Student: The target is a PH domain-containing protein from Digenea: MQKSIRANEHQLYYLVNKARENGLAKLSGNLWKRSLDTGKWQLRYFILYQNLLFYFDGERAERPSGVIFLESSYCEPNVNLKSGRDDKTGGQQGNYFTISYRKEGVRQYDLRADTEEECFMWVDAINGASMRLPHQCPLTT

The starting minibinder is: QDEIEFFDNGGVDLTPEQIESIFAAVLRALRSLKRKKRSLKEAKDFVKIELKLFFGAKSPELLEELNKAKSFDEVIDFLEDLQEEFFKKFRSQ

Computed backbone of the complex, before any changes:
């Protein structure tokens, strides 16, 4: 009954590294990412490549720690500072944002940039990478 | 799921939606490389990733066919055909 296909994770590492070598990353840099397991904020190096958002333990890491698929996501500044209140890494209001999906049970990702300008750049880039119109457009009702 | 975490265990399970995202990313990479006038080798390197990721045992035959391509348009056409054939299996089961 498996819908999924088992793939070699090293080919995904190769994909992001080839994207870096060829100047295809739309945006890259450090962001703080909140761990789901611990609630702690961890510094990660992010590479936005098309609709794939890879993250690494650091810029020098040879392989990514994960990839977030941005198809049908939306990204917005987080004006609710609940997660930021527990952030001991020096975050400022206006630097936080979230990546969310419209489906129930799908994880939300809490992130923080170092500046409000960087936060806006990431929000804009991620929303551009996630471009997909809903099937049921509200304007037609 | 919309995230894959890498645990260094050699394998990951990909959903059809995740495969579509990877396919789209590779195809867009080829179009970007063409616009930037990059080498044909760089384009083929991206296609080889998709071949190895999803076509394993058939990869040598497909790699030989890919190596015959002499232009970006031929590589892009090869990849589009490959992706279409792959997804026919999912639509039919």
């Amino acid at each position: 009954m498996q819908k999924s296909i088992r793939a070699n994770e090293h080919q995904l590492y190769y994909l992001v590294n080839k994207a870096r070598e060829n100047g295809l990353a739309k945006l890259s840099g450090n962001l703080w990412k909140r761990s789901l397991d611990t609630g702690k904020w961890q510094l990660r190096y992010f590479i936005l490549y098309q609709n794939l958002l890879f993250y690494f333990d650091g810029e020098r890491a040879e392989r990514p720690s994960g990839v977030i698929f941005l198809e049908s996501s939306y990204c917005e500044p987080n004006v609710n500072l609940k997660s930021g209140r527990d952030d001991k890494t020096g975050g400022q209001q206006g630097n936080y944002f979230t990546i969310s999906y419209r489906k129930e049970g799908v994880r939300q990702y809490d992130l923080r940039a170092d500046t409000e300008e960087e936060c806006f750049m990431w929000v804009d880039a991620i929303n551009g990478a996630s471009m997909r119109l809903p099937h049921q457009c509200p304007l037609t009702t | 799921q919309d995230e894959i975490e890498f645990f260094d265990n050699g394998g990951v399970d990909l959903t059809p939606e995740q495969i579509e995202s990877i396919f789209a990313a590779v195809l867009r990479a080829l179009r970007s490389l063409k616009r930037k006038k990059r080498s044909l080798k760089e384009a083929k390197d991206f296609v080889k990733i998709e071949l190895k990721l999803f076509f394993g045992a058939k990869s040598p035959e497909l790699l030989e066919e890919l190596n015959k391509a002499k232009s970006f348009d031929e590589v892009i056409d090869f990849l589009e055909d490959l992706q279409e054939e792959f997804f026919k299996k999912f639509r039919s089961q």

How do they sit together?

Tutor: Every structure and binding effect here is computed rather than measured. The binder's first strand pairs with the target's S65 to F69 stretch, and its second with target I5 and A7. Its first helix lies against target Y49, Q50 and F69, and its second along the target helix bearing Q11, L15 and K18.

Student: If the binder carried E5D+D13E+K52R, would its predicted binding get stronger?

Tutor: No, it would weaken sharply, leaving no reliable pose. Binder strand residues E5 and D13 only graze the target, while K52 rests on target Q11. Every charge is preserved, and these light contacts don't explain the loss.

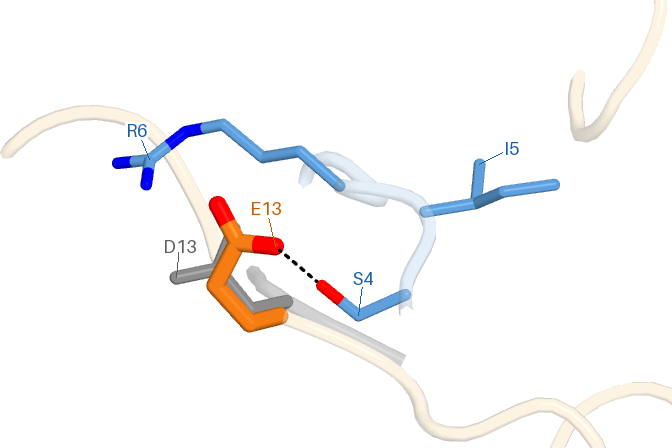
D13E near target S4, I5 and R6, with the old side chain gray, the new one orange and target residues blue. Dashes in these pictures mark polar contacts in a single prediction; only those that persist from model to model count as bonds in the text.

Student: What's the likely effect of L14K?

Tutor: Likely a large loss in binding, with no dependable placement. Binder L14, in the second strand, pairs its backbone with target I5 and packs against A7. Lysine could make the same backbone bond, so the trouble is probably its charge in a spot suited to a hydrophobic side chain.

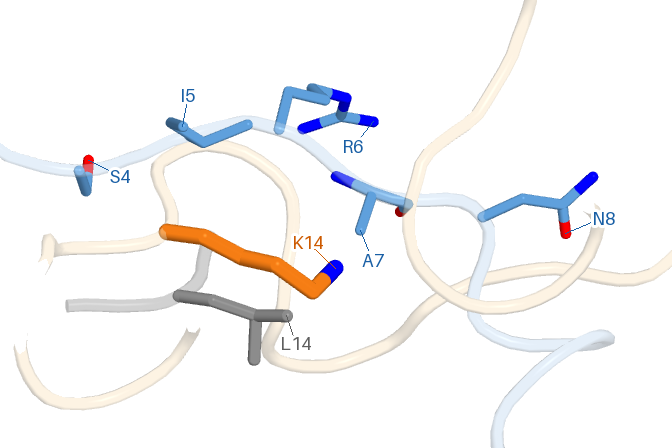
L14K laid onto the earlier pose, near target I5, R6 and A7.

Student: Is E3R+E42F+L53M a weaker or stronger partner?

Tutor: Weaker, the prediction says, and the pose shifts. Binder E3 hydrogen-bonds to target Y55 and Y109 and forms a salt bridge with R107; arginine gives those up and lies against target E9. In the second helix, binder F42 finds no steady contact, and position 53 moves from target Q11 to N8. Charge reversal beside R107 is a plausible cause, though not isolated.

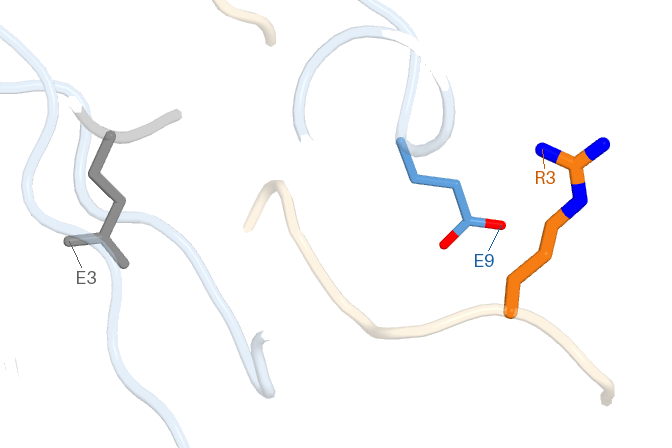
E3R by target E9, with the old binder laid onto the new pose.

Student: Suppose F6G+A29V+D45K were present. Would this be a poorer binder?

Tutor: Yes, a far poorer one is predicted, without a convincing pose. Binder F6 nestles among target E9, L12, Y13 and P64 through V67, a space glycine would leave empty. D45K puts a positive charge where the binder had a salt bridge to target K18. Either could matter; binder A29 only brushes the target.

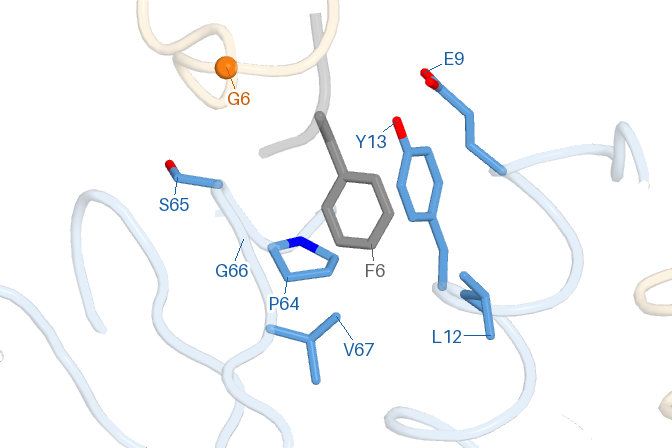
F6G laid onto the earlier pose, among target L12, Y13, P64 and V67.

Student: How would you classify E5S+G10Y+V26W?

Tutor: Strongly affinity-reducing, as modelled, with no trustworthy pose. All three original residues make only glancing contact. Large rings replacing the binder's loop G10 and helical V26 may crowd the interface or strain the fold.

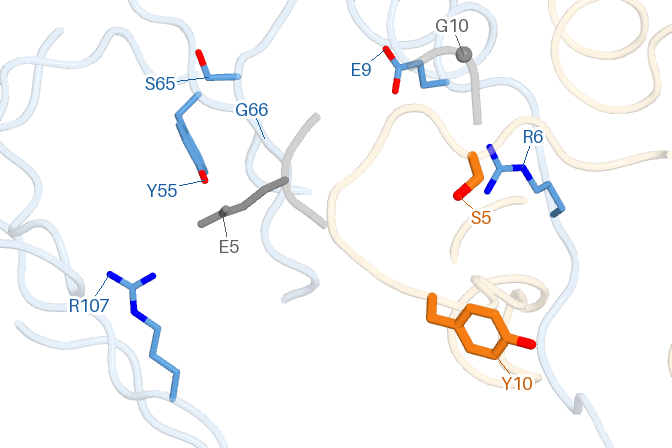
G10Y and E5S laid onto the earlier pose, near target R6, E9, Y55 and S65.

Student: If A25D+E42L+I49R were adopted, would it be worth keeping?

Tutor: No, predicted binding declines and the binder sits differently. Binder position 25 leaves target Y49 and Q50 for Y14 and a salt bridge with K18. Binder I49 lies along target Q11, Y14, L15 and K18, whereas arginine just skims H10; L42 has no lasting contact. Charging two nonpolar contact positions may be what displaces the helices.

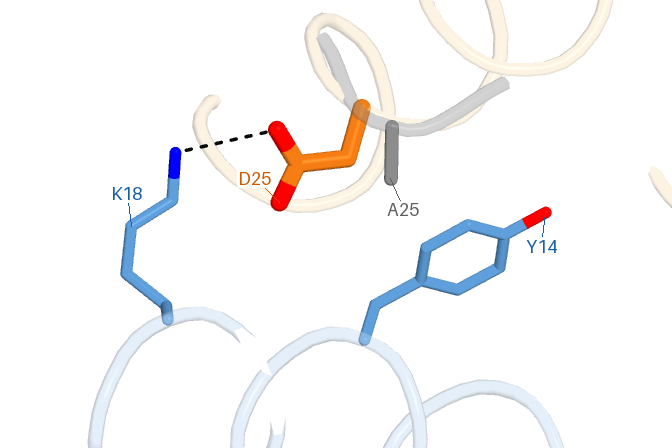
A25D by target Y14 and K18, with the old binder laid onto the new pose.

Student: Would D2I+V26F+R28Q strengthen binding?

Tutor: No, it is expected to weaken greatly, and no pose is well supported. Binder D2 bonds to the backbone of target F69 and touches Y101 and V106. In the first helix, R28 leans on target Q50, while V26 hardly reaches the target. Extra bulk at 26 again accompanies a loss, but never alone.

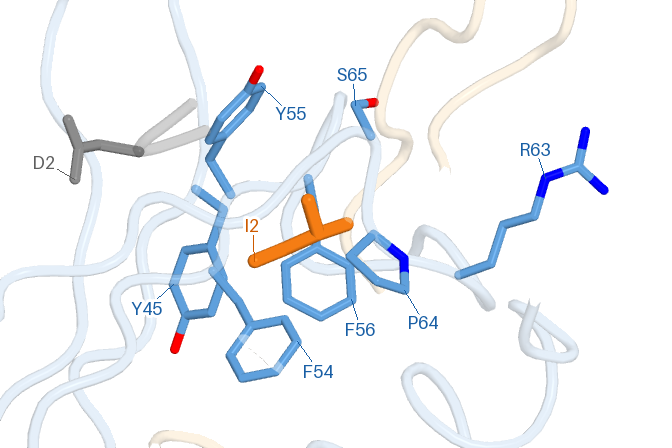
D2I laid onto the earlier pose, with target Y55, R63, P64 and S65.

Student: What is D2N likely to do?

Tutor: Likely a large gain in binding, and it becomes the working design. Near the binder's N-terminus, asparagine keeps the backbone bond to target F69 and the packing on Y101, but loses V106. Those contacts don't explain the gain; perhaps shedding the charge while keeping the shape and polarity suits this site.

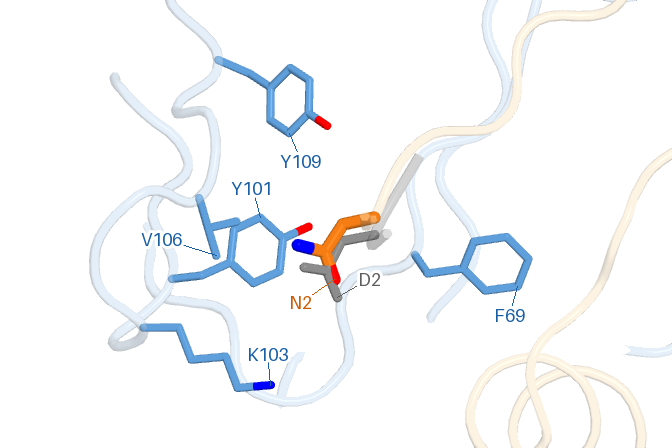
D2N near target F69, Y101 and V106.

Student: Against that working design, is I4L+S21N+K36R weaker or stronger?

Tutor: Much weaker, it appears from the prediction, which settles on no pose. Binder I4 pairs with target V67 and packs on F69, S21 hydrogen-bonds to target N51, and K36 to the backbone of target G23. Leucine lacks the beta branching that favors strands, but blame can't be assigned.

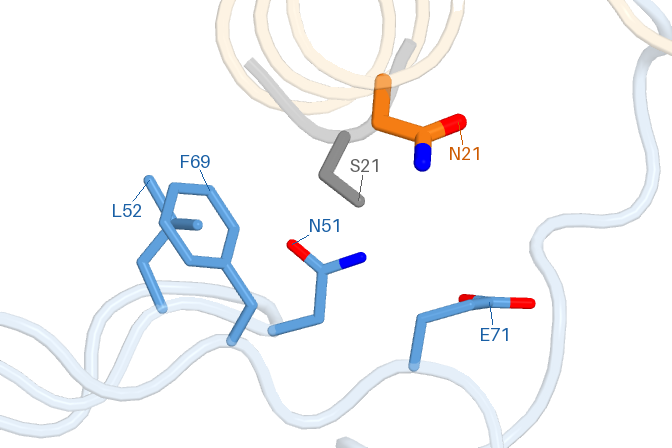
S21N laid onto the earlier pose, near target N51, L52 and F69.

Student: Suppose N2W+I4Y+A25L were present. Would binding be poorer?

Tutor: Yes, far poorer in the computation, with no credible placement. Binder N2 and I4 sit along the strand pairing at target F69 and V67, and A25 lies against target Y49 and Q50. All three grow, so crowding is a reasonable guess.

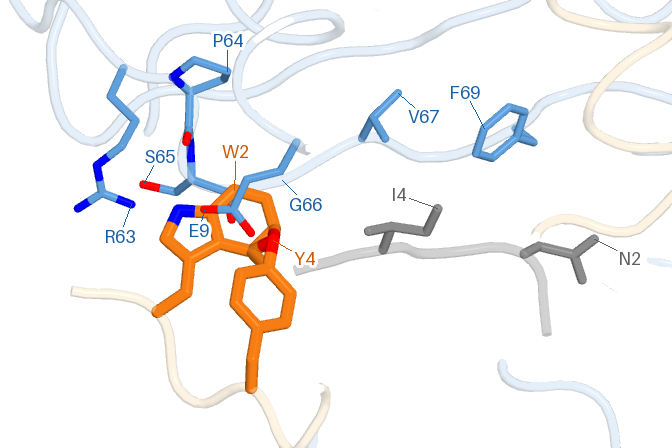
N2W and I4Y laid onto the earlier pose, near target S65, V67 and F69.

Student: How does V12I+A29Q+E42I classify?

Tutor: Affinity-enhancing, by prediction, so all three enter the working design. Binder I12 keeps its strand pairing with target A7 and now reaches L12. Q29 packs against target L24 and Y49, which alanine only grazed, and I42 stays on target N22. Binder F46 gains target Y49 while A25 loses it, and I22 loses target L12. Fuller packing may help, though no substitution earns the credit alone.

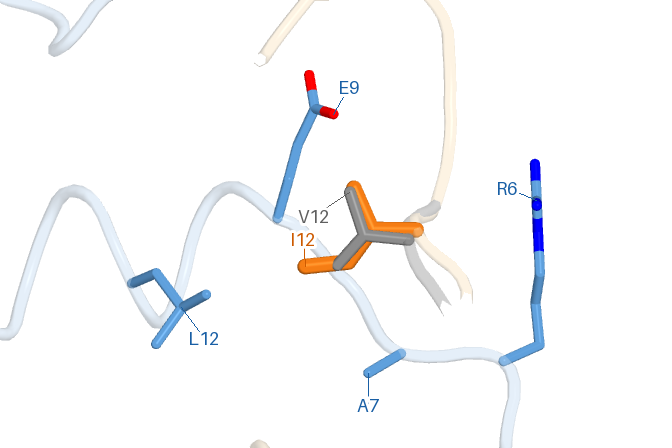
V12I among target A7, E9 and L12.

Student: Would D8Y+A24I+F46D be worth adopting?

Tutor: Not especially; predicted binding barely changes, so the working design stands. In the binder's loop, Y8 gives up a salt bridge to target R63 but escapes repulsion from E9, packs against E9, H10 and R63, and bonds to P64's backbone. Binder I24 reaches target R132, while D46 retains only target L15 from phenylalanine's broad patch. Gains and losses may cancel.

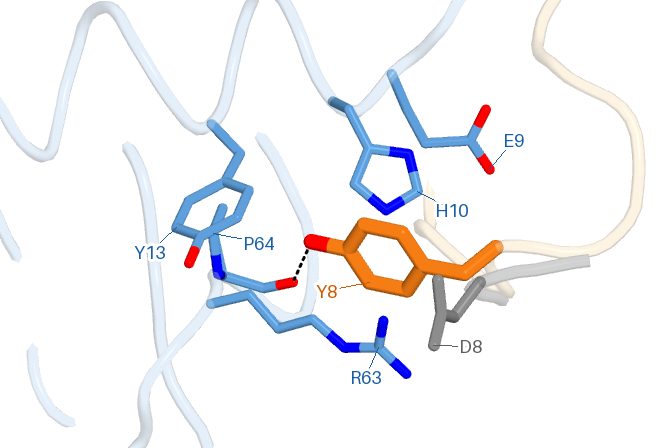
D8Y near target E9, H10, R63 and P64.

Student: If the binder carried F6Y+I22M+F46Y, would it bind more strongly?

Tutor: No, modelled binding would fall steeply, and the pose becomes uncertain. Binder I22 rests on target F69, and F46 covers target L15, A19 and L24. Binder F6 is closely surrounded, now by target F54 too, so an added hydroxyl might not fit, though that is untested alone.

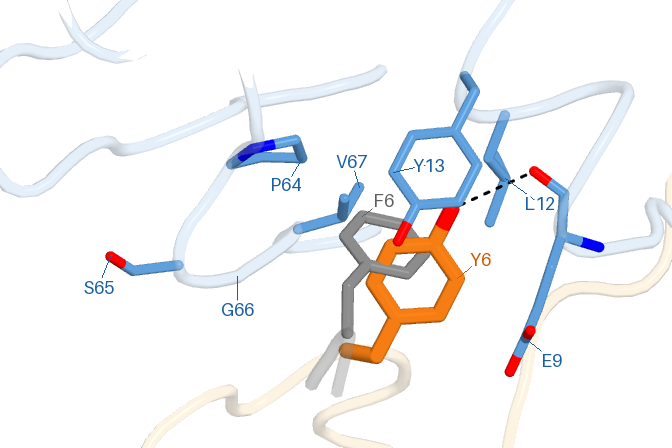
F6Y among target L12, Y13, P64 and V67.

Student: What's the likely effect of E5K+E20I+K52R?

Tutor: Likely a large loss in binding. Binder K5 has no steady contact, I20 loses glutamate's contact with target H135, and R52 still rests on target Q11. Elsewhere, binder D8 loses its backbone bond to target E9 and packing on R63, and I49 leaves Q11, although I22 and L53 gain packing. These modest shifts don't readily explain so large a drop.

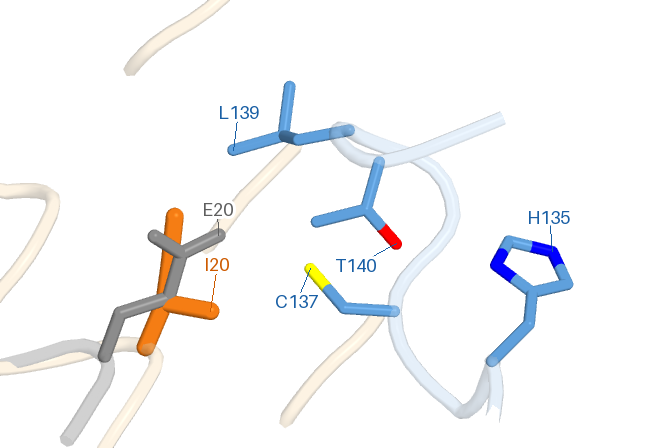
E20I near target H135, C137 and L139.

Student: Is F6L+D8K+A24R a weaker or stronger partner?

Tutor: Much weaker, the model suggests, with no firm pose. Leucine would fill less of binder F6's pocket. Lysine at 8 would face target R63, formerly a salt-bridge partner, and arginine at 24 could approach target R132. Poorer filling and charge repulsion are both candidates.

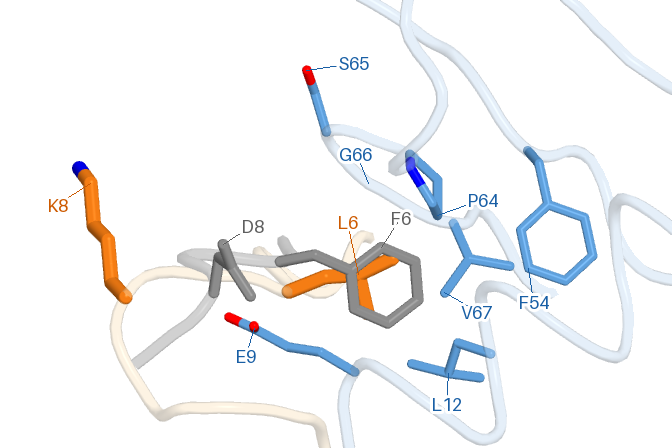
F6L and D8K laid onto the earlier pose, near target E9, L12, F54 and V67.

Student: Suppose I4V+G11S+Q29T were present. Would this become a poorer binder?

Tutor: No, a better one is predicted, and all three join the working design. Binder V4 remains beta-branched and keeps its contacts with target V67 and F69. In the second strand, S11 hydrogen-bonds to and packs on target R6, where glycine offered only its backbone. T29 trades packing for a hydrogen bond to target Y49. Binder E3, F7 and D8 gain backbone bonds while some packing elsewhere is lost. The new polar contacts may drive the gain together.

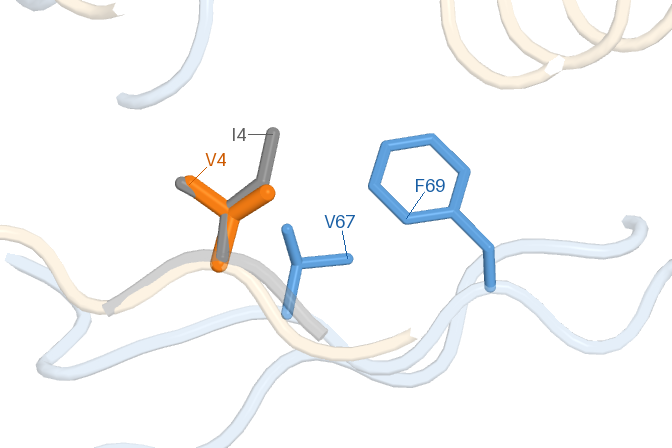
I4V beside target V67 and F69.

Student: How would you classify R28I?

Tutor: Neutral, as computed, so it isn't carried forward. Isoleucine in the binder's first helix still packs on target Q50 and removes the like charge near R132. That repulsion apparently costs little.

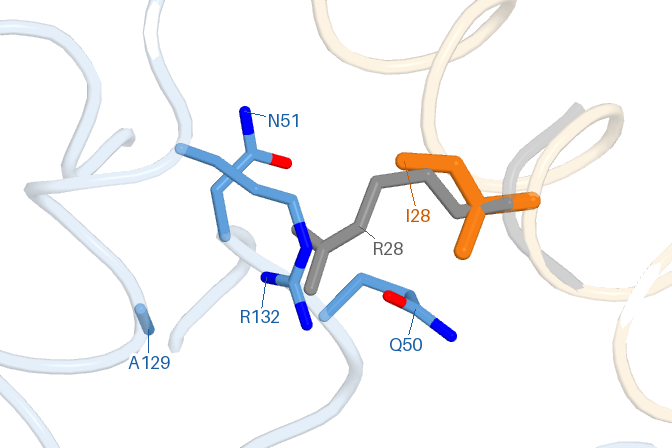
R28I near target Q50 and R132.

Student: Would F7K+P16E+F46L be worth keeping?

Tutor: Not especially; expected binding hardly moves. Binder K7 loses a backbone bond to target E9, while E16 gains one to target K3, possible now that proline's ring is gone. Binder L46 keeps only target K18. Shrinking F46 is again tolerated, although other changes could be compensating.

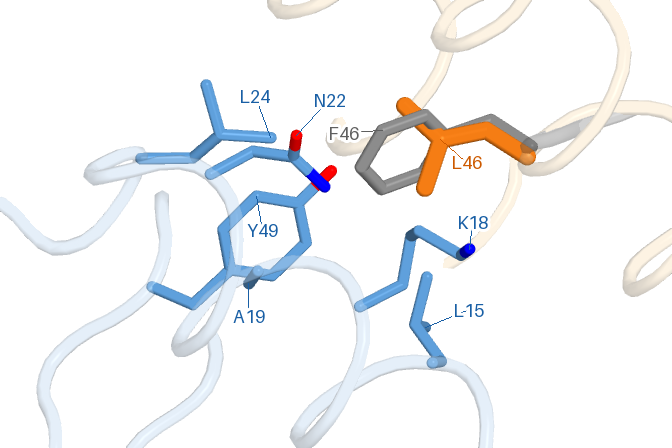
F46L near target L15, K18, A19 and L24.

Student: Which design comes out best overall?

Tutor: The one carrying D2N+I4V+G11S+V12I+A29T+E42I, predicted to bind far better than the start, with a confidently modelled interface: QNEVEFFDNGSIDLTPEQIESIFAAVLRTLRSLKRKKRSLKIAKDFVKIELKLFFGAKSPELLEELNKAKSFDEVIDFLEDLQEEFFKKFRSQ

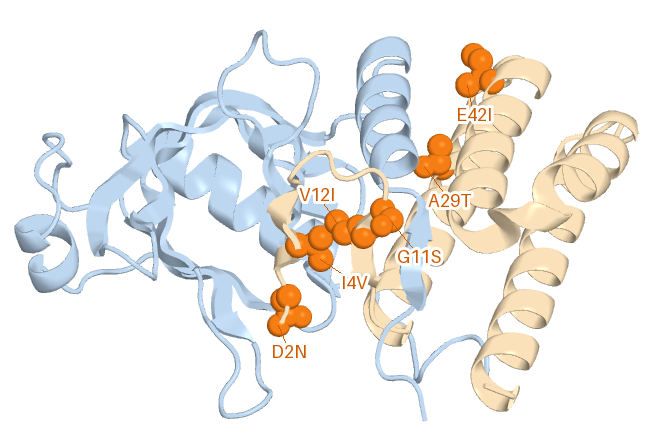
The whole final complex, target pale blue and binder pale orange, with side chains changed from the start as orange spheres.

Student: So what does this target want from a binder?

Tutor: The predictions favor two binder strands paired with the target's backbone. The clearest evidence, from single substitutions, supports neutral asparagine over aspartate at binder position 2 and hydrophobic leucine over lysine at 14.

Combined substitutions suggest the rest: glutamate at 3 for target Y55 and R107, a beta-branched residue at 4 by F69, phenylalanine at 6 in the pocket by L12 and V67, serine at 11 for R6, and isoleucine at 12 over A7. On the binder's helices, they favor a small residue at 25, threonine at 29 for target Y49, and hydrophobic packing at 49 along target L15. Binder positions 28 and 46 look more forgiving.

The predictions argue against charging nonpolar contacts, reversing the binder's salt-bridging acids at 3, 8 and 45, and adding bulk at 2, 4, 25 or 26. Every trial that changes binder E5 also fares badly, despite its light contact, so it is safer left alone.